# Antibody changes at the surface of a YjbQ family protein

The target is a bacterial YjbQ family protein.

Target sequence: MDTQESNYFCELEIRSAKHSQFLSLTDKIEEEIQHRGWYDGLLHIFIPHTTAGITIQEDADPDVIKDILYVLDRIVPWHDPSYCHTEGNAAAHIKTALLGNSVHCNVKEGRLRLGRWQGIFLCEFDGPRTRKVQLTFLPFNK

Starting Fv, with heavy (HC) and light (LC) chains each numbered sequentially: VH: QVQLVQSGAEVKKPGASVKVSCKASGYSDNYYYMHWVRQAPGQGLEWMGEIYASDGDTNYNEKFNTRVTMTRDTSTSTVYMELSSLRSEDTAVYYCVLVPIFSVDGPPNYWGQGTTVTVSS VL: DIQLTQSPSFLSASVGDRVTITCSASTSDALDEWYQQKPGKAPKLLIYTTDNLASGVPSRFSGSGSGTEFTLTISSLQPEDFATYYCHQMDSYLRTFGQGTKLEIK

Modelled complex:
């Protein structure tokens, strides 16, 4: 049987198919919360990658994600003669640094306490790739 | 028991278009990629592209980029592949392949039965 | 672009033989899967993630490899194993199949 640490930690794998892509994690995370009995606490969600990040953003209108990707490409072009990174993917690293690699969400009564419009997205900037998503649950009032 | 059921065989003339459907049954969400792979008679497997069922975004093999269009209908769990400006070398069996994006128990994929498309004058 | 080259392209063998098929990639981190295909049928997944046996596949099949070179082995060939075998990469920017290895009974 797994240890107590195993019950409070979960690692997901998710596949991207495009060079730049936001993929919703919300439904999968809700499934993990329910299956693991994570009732009241703080959920930490960490992306252990340097070319993919995470954000909480509007999930109701897909055009919001399209606009975000469009603007990110304008302010961080893929090619710039001043980039020094030899692998040629400096823009992916920069976009990841701008968005960050983790978010925190409250869990109450076994559900994410997201706002009405919010979804949690894995933000791929150098795909297609298989990416890891680490969930760590910190229960309240043990 | 996921099953992929493709539309029936088609005979087309050069210059026409073909649209092949692939219905996923026994798979209740739309968090998967549907790939399309074709095989000409006596030849190997050739990847044509993929569509993400949740949002409809596509990624096409450059060889087909100007001629292939993939779409989906989430209400019927059906994905479509359309190939235009058909040529005799497009004669092949066309397969759909469902690949889930989340992999907890190891990643099976699921193949359709194939759709034979014959392009002849 | 990743190119996958299988060797041999054609193999004639007897029941009971040990058979090895090799897939070479043009870049490292190329190989994910092996498929078996019989005439008139869709390909069947044998091996995923280089060396994991797919559900329902007999234990005489195994995969191995790293870097640019990957191998499918059949330890004791059975009559139902005569088929065409493909290697396939899933993680590249472009999904690619090897050209295939046709395995026939001697």
């Amino acid at each position: 049987m797994d240890t107590q640490e195993s019950n409070y930690f979960c690692e997901l794998e998710i596949r991207s198919a495009k060079h730049s892509q936001f993929l919703s994690l919300t439904d999968k995370i809700e499934e993990e919360i329910q299956h693991r009995g994570w009732y009241d606490g703080l959920l930490h969600i960490f992306i252990p990658h340097t070319t993919a990040g995470i954000t909480i953003q509007e999930d109701a209108d897909p055009d919001v994600i399209k606009d975000i990707l469009y603007v990110l490409d304008r302010i961080v072009p893929w090619h710039d003669p001043s980039y020094c990174h030899t692998e040629g993917n400096a823009a992916a690293h920069i976009k990841t640094a701008l968005l960050g690699n983790s978010v925190h969400c409250n869990v109450k009564e076994g559900r994410l306490r997201l706002g009405r419009w919010q979804g949690i997205f894995l933000c791929e900037f150098d795909g297609p790739r298989t990416r890891k998503v680490q969930l760590t649950f910190l229960p309240f009032n043990k | 028991q996921v099953q992929l059921v493709q539309s029936g065989a088609e005979v087309k003339k050069p210059g026409a278009s073909v649209k092949v459907s692939c219905k996923a049954s026994g798979y209740s969400d739309n968090y998967y990629y549907m790939h399309w792979v074709r095989q000409a008679p006596g030849q190997g497997l050739e990847w044509m592209g993929e569509i993400y069922a949740s949002d409809g975004d596509t990624n096409y093999n450059e060889k087909f980029n100007t001629r292939v269009t993939m779409t989906r209908d989430t209400s019927t769990s059906t994905v479509y592949m359309e190939l235009s400006s058909l040529r005799s070398e497009d004669t092949a069996v066309y397969y759909c392949v469902l690949v889930p994006i989340f992999s907890v128990d190891g990643p099976p994929n699921y193949w359709g039965q194939g759709t034979t498309v014959t392009v002849s004058s | 672009d990743i190119q996958l080259t299988q060797s041999p392209s054609f193999l004639s063998a007897s029941v009971g033989d040990r058979v090895t098929i090799t897939c070479s990639a043009s870049t490292s981190d190329a190989l994910d899967e092996w498929y078996q295909q019989k005439p008139g049928k869709a390909p069947k997944l044998l091996i995923y993630t280089t060396d994991n046996l797919a559900s329902g596949v007999p234990s005489r099949f195994s995969g191995s490899g790293s870097g640019t070179e990957f191998t499918l082995t059949i330890s004791s060939l059975q009559p139902e194993d005569f088929a065409t075998y493909y290697c396939h990469q899933m993680d590249s920017y472009l999904r690619t199949f090897g050209q295939g290895t046709k395995l026939e009974i001697k």

All structures and binding effects here are computed predictions, not measurements.

## Around target R15 and A17

What follows from HC T58E in CDR-H2 together with HC I101K in CDR-H3?

Prediction: Binding is weaker. Originally, HC T58 grazes target K18, while HC I101 packs against target I14 and forms a backbone hydrogen bond with target R15. Lysine may suit this hydrophobic contact poorly, but the candidate has no reliable pose to confirm it.

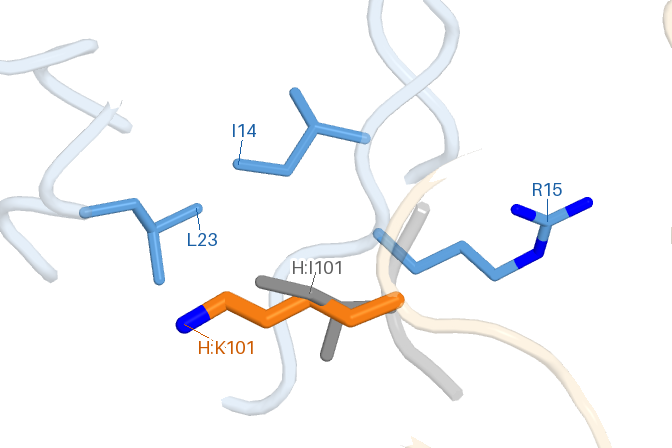
HC I101K near target I14, R15 and L23, with the old side chain gray, the new one orange and target residues blue. Dashes in these pictures mark polar contacts in a single prediction; a bond that most other predictions lack is treated as absent in the text.

How does the starting design take HC V99M in CDR-H3 and LC M90F in CDR-L3?

Prediction: The pair weakens binding. Both original residues lightly touch target R15. Larger side chains might crowd it, though the candidate's placement is too uncertain to tell.

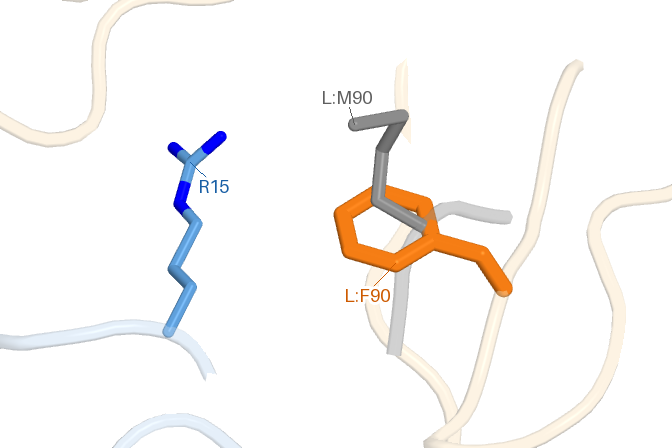
LC M90F near target R15, overlaid on the earlier pose.

What about HC Y33T in CDR-H1 with LC Y93I in CDR-L3?

Prediction: A loss, with no dependable pose. HC Y33 packs against target R15 and A17 and hydrogen-bonds to their backbone, while LC Y93 rests on target P128. The shorter replacements probably cannot reproduce the reach and broad surface of these rings.

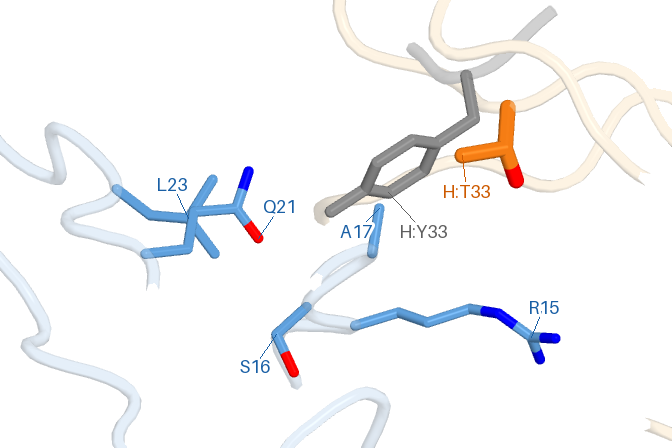
HC Y33T near target R15, S16, A17, Q21 and L23.

What does HC N59F in CDR-H2 do alone?

Prediction: It impairs binding. The asparagine only brushes target A17, and the model cannot place the candidate convincingly, so the contacts give no explanation. The starting design remains the running best.

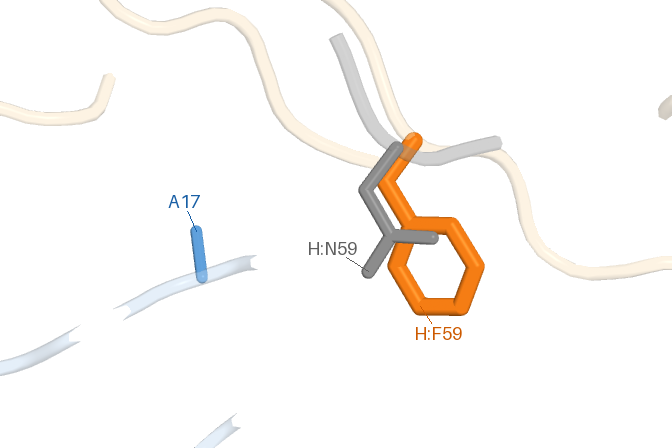
HC N59F beside target A17.

## CDR-L3 and the target's loops

What happens with HC P108T in CDR-H3 and LC S92E in CDR-L3?

Prediction: Binding is stronger, and the pose shifts. LC S92 only skims target P128, whereas the longer glutamate packs against target K18 and H19 and hydrogen-bonds to the latter's backbone. HC T108 lightly touches target R15, where proline had no steady contact.

Elsewhere, HC P107 and HC N109 engage target R15 and LC L31 packs on target R129, although HC Y33 loses its bond to target A17. Neither change can take sole credit, and both enter the running best.

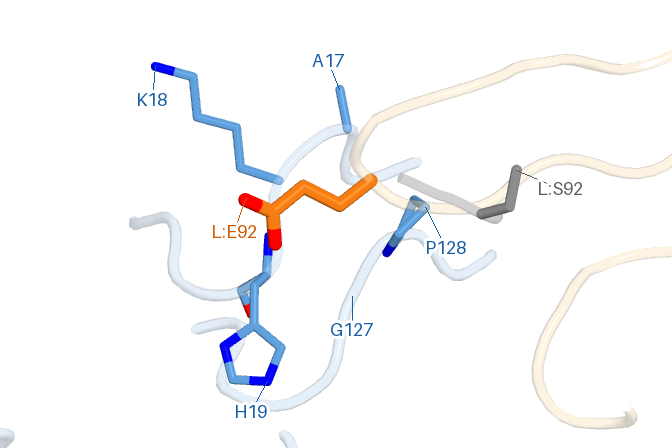
LC S92E near target A17, K18, H19, G127 and P128, with the old binder overlaid on the new pose.

How do LC N52E in CDR-L2 and LC D91S in CDR-L3 affect this design?

Prediction: They weaken binding. LC position 52 has no steady contact either way, and LC position 91 still grazes target P128. However, LC L31 loses its packing on target R129, and LC E92 its packing on target K18 and bond to target H19, suggesting an indirect effect on the loops.

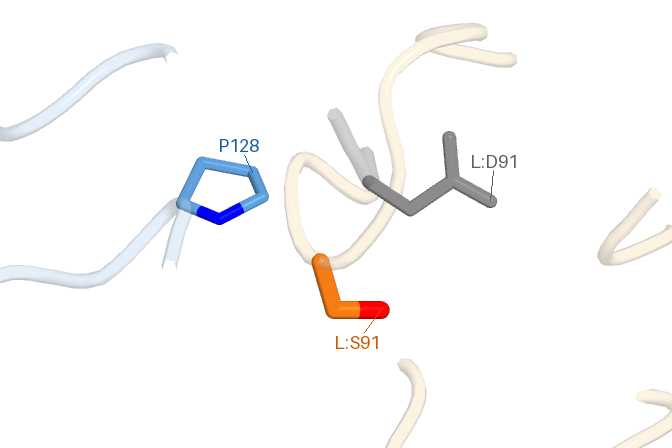
LC D91S beside target P128.

## CDR-H3 and the neighbouring light chain

What comes of HC F102Y and HC P107V, both in CDR-H3?

Prediction: A gain, making this the running best. HC F102 packs against target I14, L25 and K28. Tyrosine gives up the L25 contact but keeps the others, and its hydroxyl allows a hydrogen bond to the backbone of target S24. HC V107 packs on target E13, where proline lay against target R15.

HC D29 also gains a salt bridge with target K28, HC V104 packs on target E32, and the HC T108 backbone bonds to target R15. Bonds from HC Y33 to target Q21 and HC S103 to target E13 disappear. Removing proline may help the loop settle, but the changes are not tested separately.

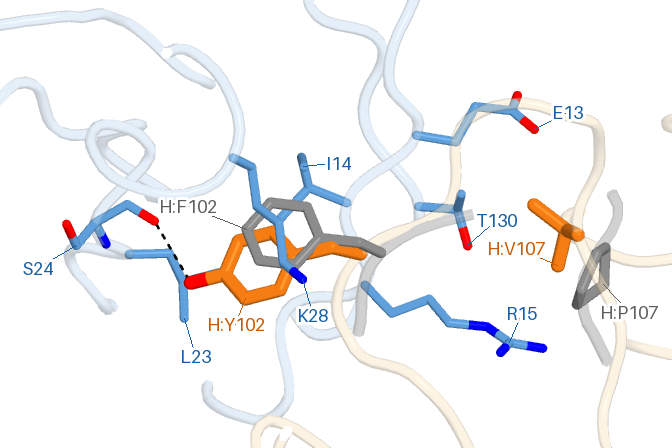
HC F102Y and HC P107V among target E13, I14, R15, L23, S24, K28 and T130.

What is the effect of HC I101L with the framework change LC Y48F?

Prediction: Binding is impaired. Leucine keeps the backbone bond with target R15 and packs on target L23. LC Y48 hydrogen-bonds to target E13 and packs on it and target T130, but phenylalanine retains only the T130 contact. LC T49 also loses its bond to target T130. The missing hydroxyl is a plausible cause.

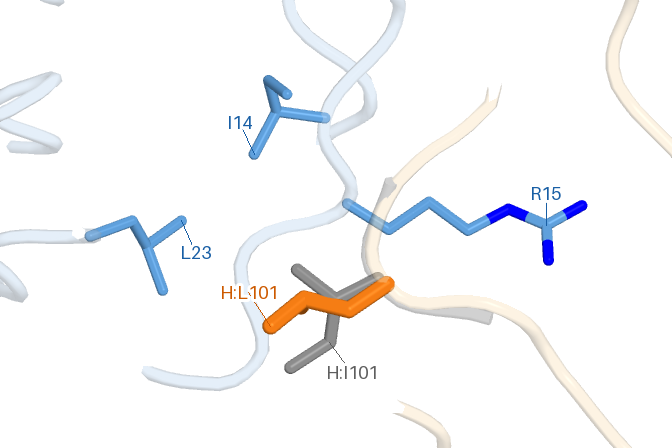
HC I101L near target I14, R15 and L23.

How does HC Y33S fare alongside LC D91R?

Prediction: The result is a loss. Serine gives up the tyrosine's packing on target A17. Arginine reaches beyond the aspartate's faint contact with target P128 to form a salt bridge with target D126, but also lies against the like-charged target R129.

HC D105 gains bonds to target E11 and R36, while HC T108, LC L31 and LC Y48 lose contacts. Lost packing and charge repulsion may outweigh the additions.

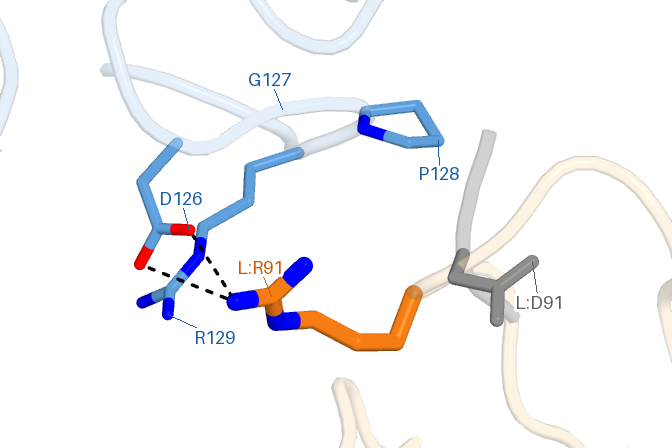
LC D91R near target D126, G127, P128 and R129, with the old binder overlaid on the new pose.

What does LC M90K do by itself?

Prediction: Binding is far weaker, and no trustworthy pose emerges. The methionine only grazes target P128 here, so direct contacts explain little. Together with the earlier phenylalanine candidate, this suggests a confined site near target R15 that tolerates charge or bulk poorly.

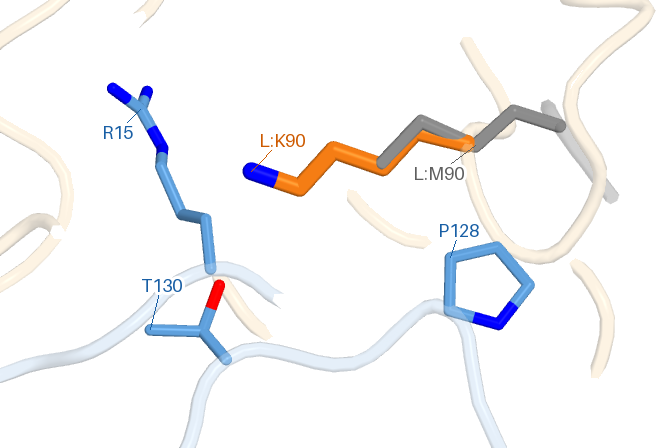
LC M90K near target R15, P128 and T130, overlaid on the earlier pose.

## Around target K18 and D27

What follows from HC D57W in CDR-H2?

Prediction: It strengthens binding and joins the running best. The aspartate's salt bridge with target K18 gives way to tryptophan packing on target A17 and K18. HC Y33 gains hydrogen bonds to target Q21 and the backbone of target R15 and A17. Meanwhile, LC T49 loses its bond to target T130, and LC E92 its K18 packing and H19 bond on the target.

This lone change suggests that covering alanine and lysine's hydrocarbon stem is worth more here than pairing charges.

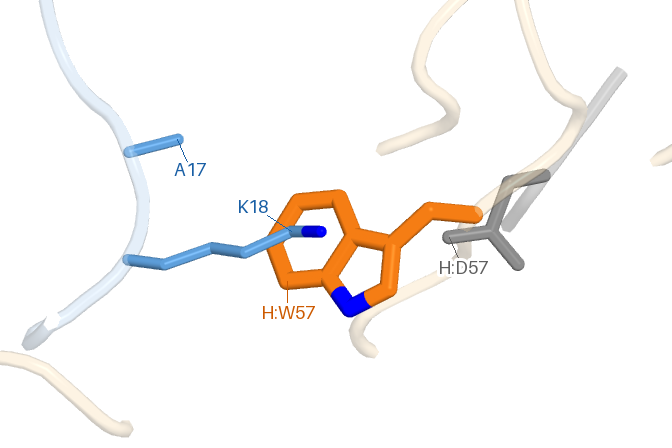
HC D57W beside target A17 and K18.

What about HC Y31H in CDR-H1 with LC E33Q in CDR-L1?

Prediction: A large loss. HC Y31 hydrogen-bonds to target D27, while the shorter histidine makes no steady contact. LC position 33 still brushes target R15, but without a complementary charge.

The HC D29 salt bridge with target K28 disappears, as do HC V107 packing on target E13 and the HC T108 bond to target R15. New bonds from HC D55 to target K18 and LC Y93 to target H19 apparently cannot compensate. Either change could be responsible.

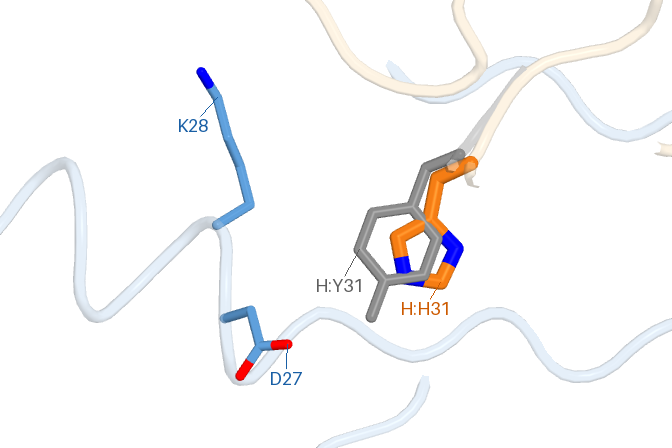
HC Y31H near target D27 and K28.

## Target R15 and R129

How do HC N109D in CDR-H3 and LC L31P in CDR-L1 perform?

Prediction: The pair impairs binding. Aspartate might seem suited to arginine, yet it makes no steady contact where HC N109 hydrogen-bonds to target R15. Proline only grazes target R129, against which leucine packs. The LC D29 backbone gains a bond to target R129, but HC Y31 loses its bond to target D27 and LC R95 its bond to target A17.

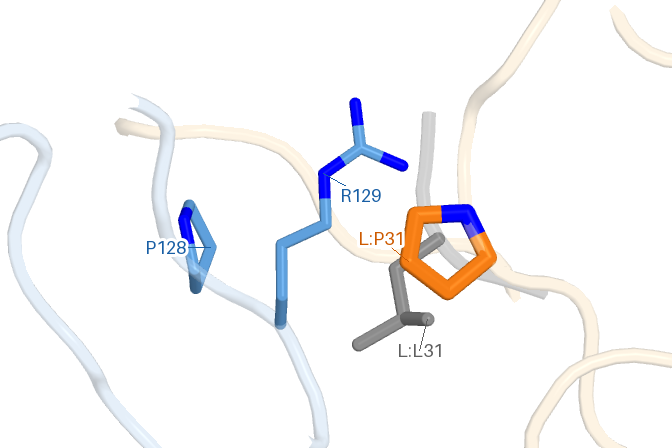
LC L31P near target P128 and R129.

What if HC N109D is paired with LC D91S instead?

Prediction: Binding is weaker. The bonds from HC position 109 to target R15 and LC R95 to target A17 vanish again, while LC position 91 still skims target P128. This repetition casts suspicion on HC N109D, although LC D91S also appears in an earlier losing candidate.

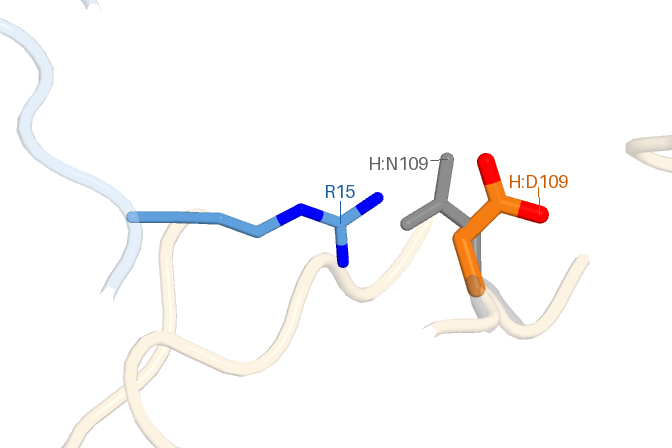
HC N109D beside target R15.

## The whole interface

The best design carries HC D57W, HC F102Y, HC P107V, HC P108T and LC S92E. Its predicted binding is far stronger than the starting design's, and its interface is modelled with confidence.

Final sequence: VH: QVQLVQSGAEVKKPGASVKVSCKASGYSDNYYYMHWVRQAPGQGLEWMGEIYASDGWTNYNEKFNTRVTMTRDTSTSTVYMELSSLRSEDTAVYYCVLVPIYSVDGVTNYWGQGTTVTVSS VL: DIQLTQSPSFLSASVGDRVTITCSASTSDALDEWYQQKPGKAPKLLIYTTDNLASGVPSRFSGSGSGTEFTLTISSLQPEDFATYYCHQMDEYLRTFGQGTKLEIK

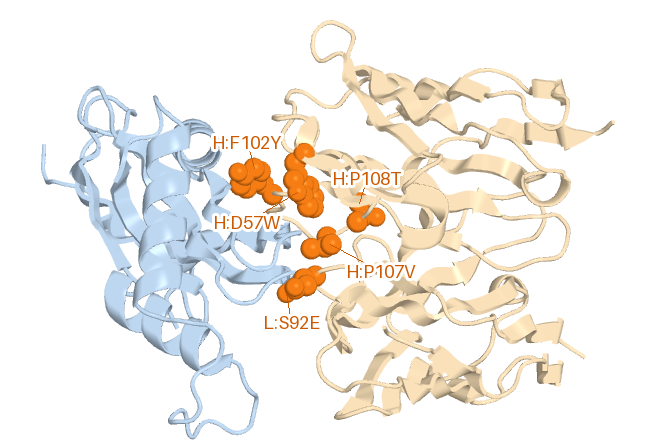
The final complex, with the target pale blue, the binder pale orange and side chains that differ from the start as orange spheres.

The predictions favor CDR-H3 lying along the target's E13–R15 strand, held by backbone bonds from HC P100, I101, S103 and T108. Around it, they favor hydrophobic side chains at HC 101 and 107 and a neutral amide at HC 109. Tyrosines at HC 31, 33 and 102 and LC 48 supply hydrogen bonds to target D27, A17, S24 and E13, respectively.

Target A17 and K18 suit a broad aromatic at HC 57, which has the clearest support as an isolated change. Target K28 pairs with an acid at HC 29, target H19 with glutamate at LC 92, and target R129 with leucine at LC 31.

The predictions argue against lysine at LC 90 and phenylalanine at HC 59. Paired changes also advise, less firmly, against shrinking the contact tyrosines, removing the LC Y48 hydroxyl, replacing LC D91, or assuming that an added opposite charge will help.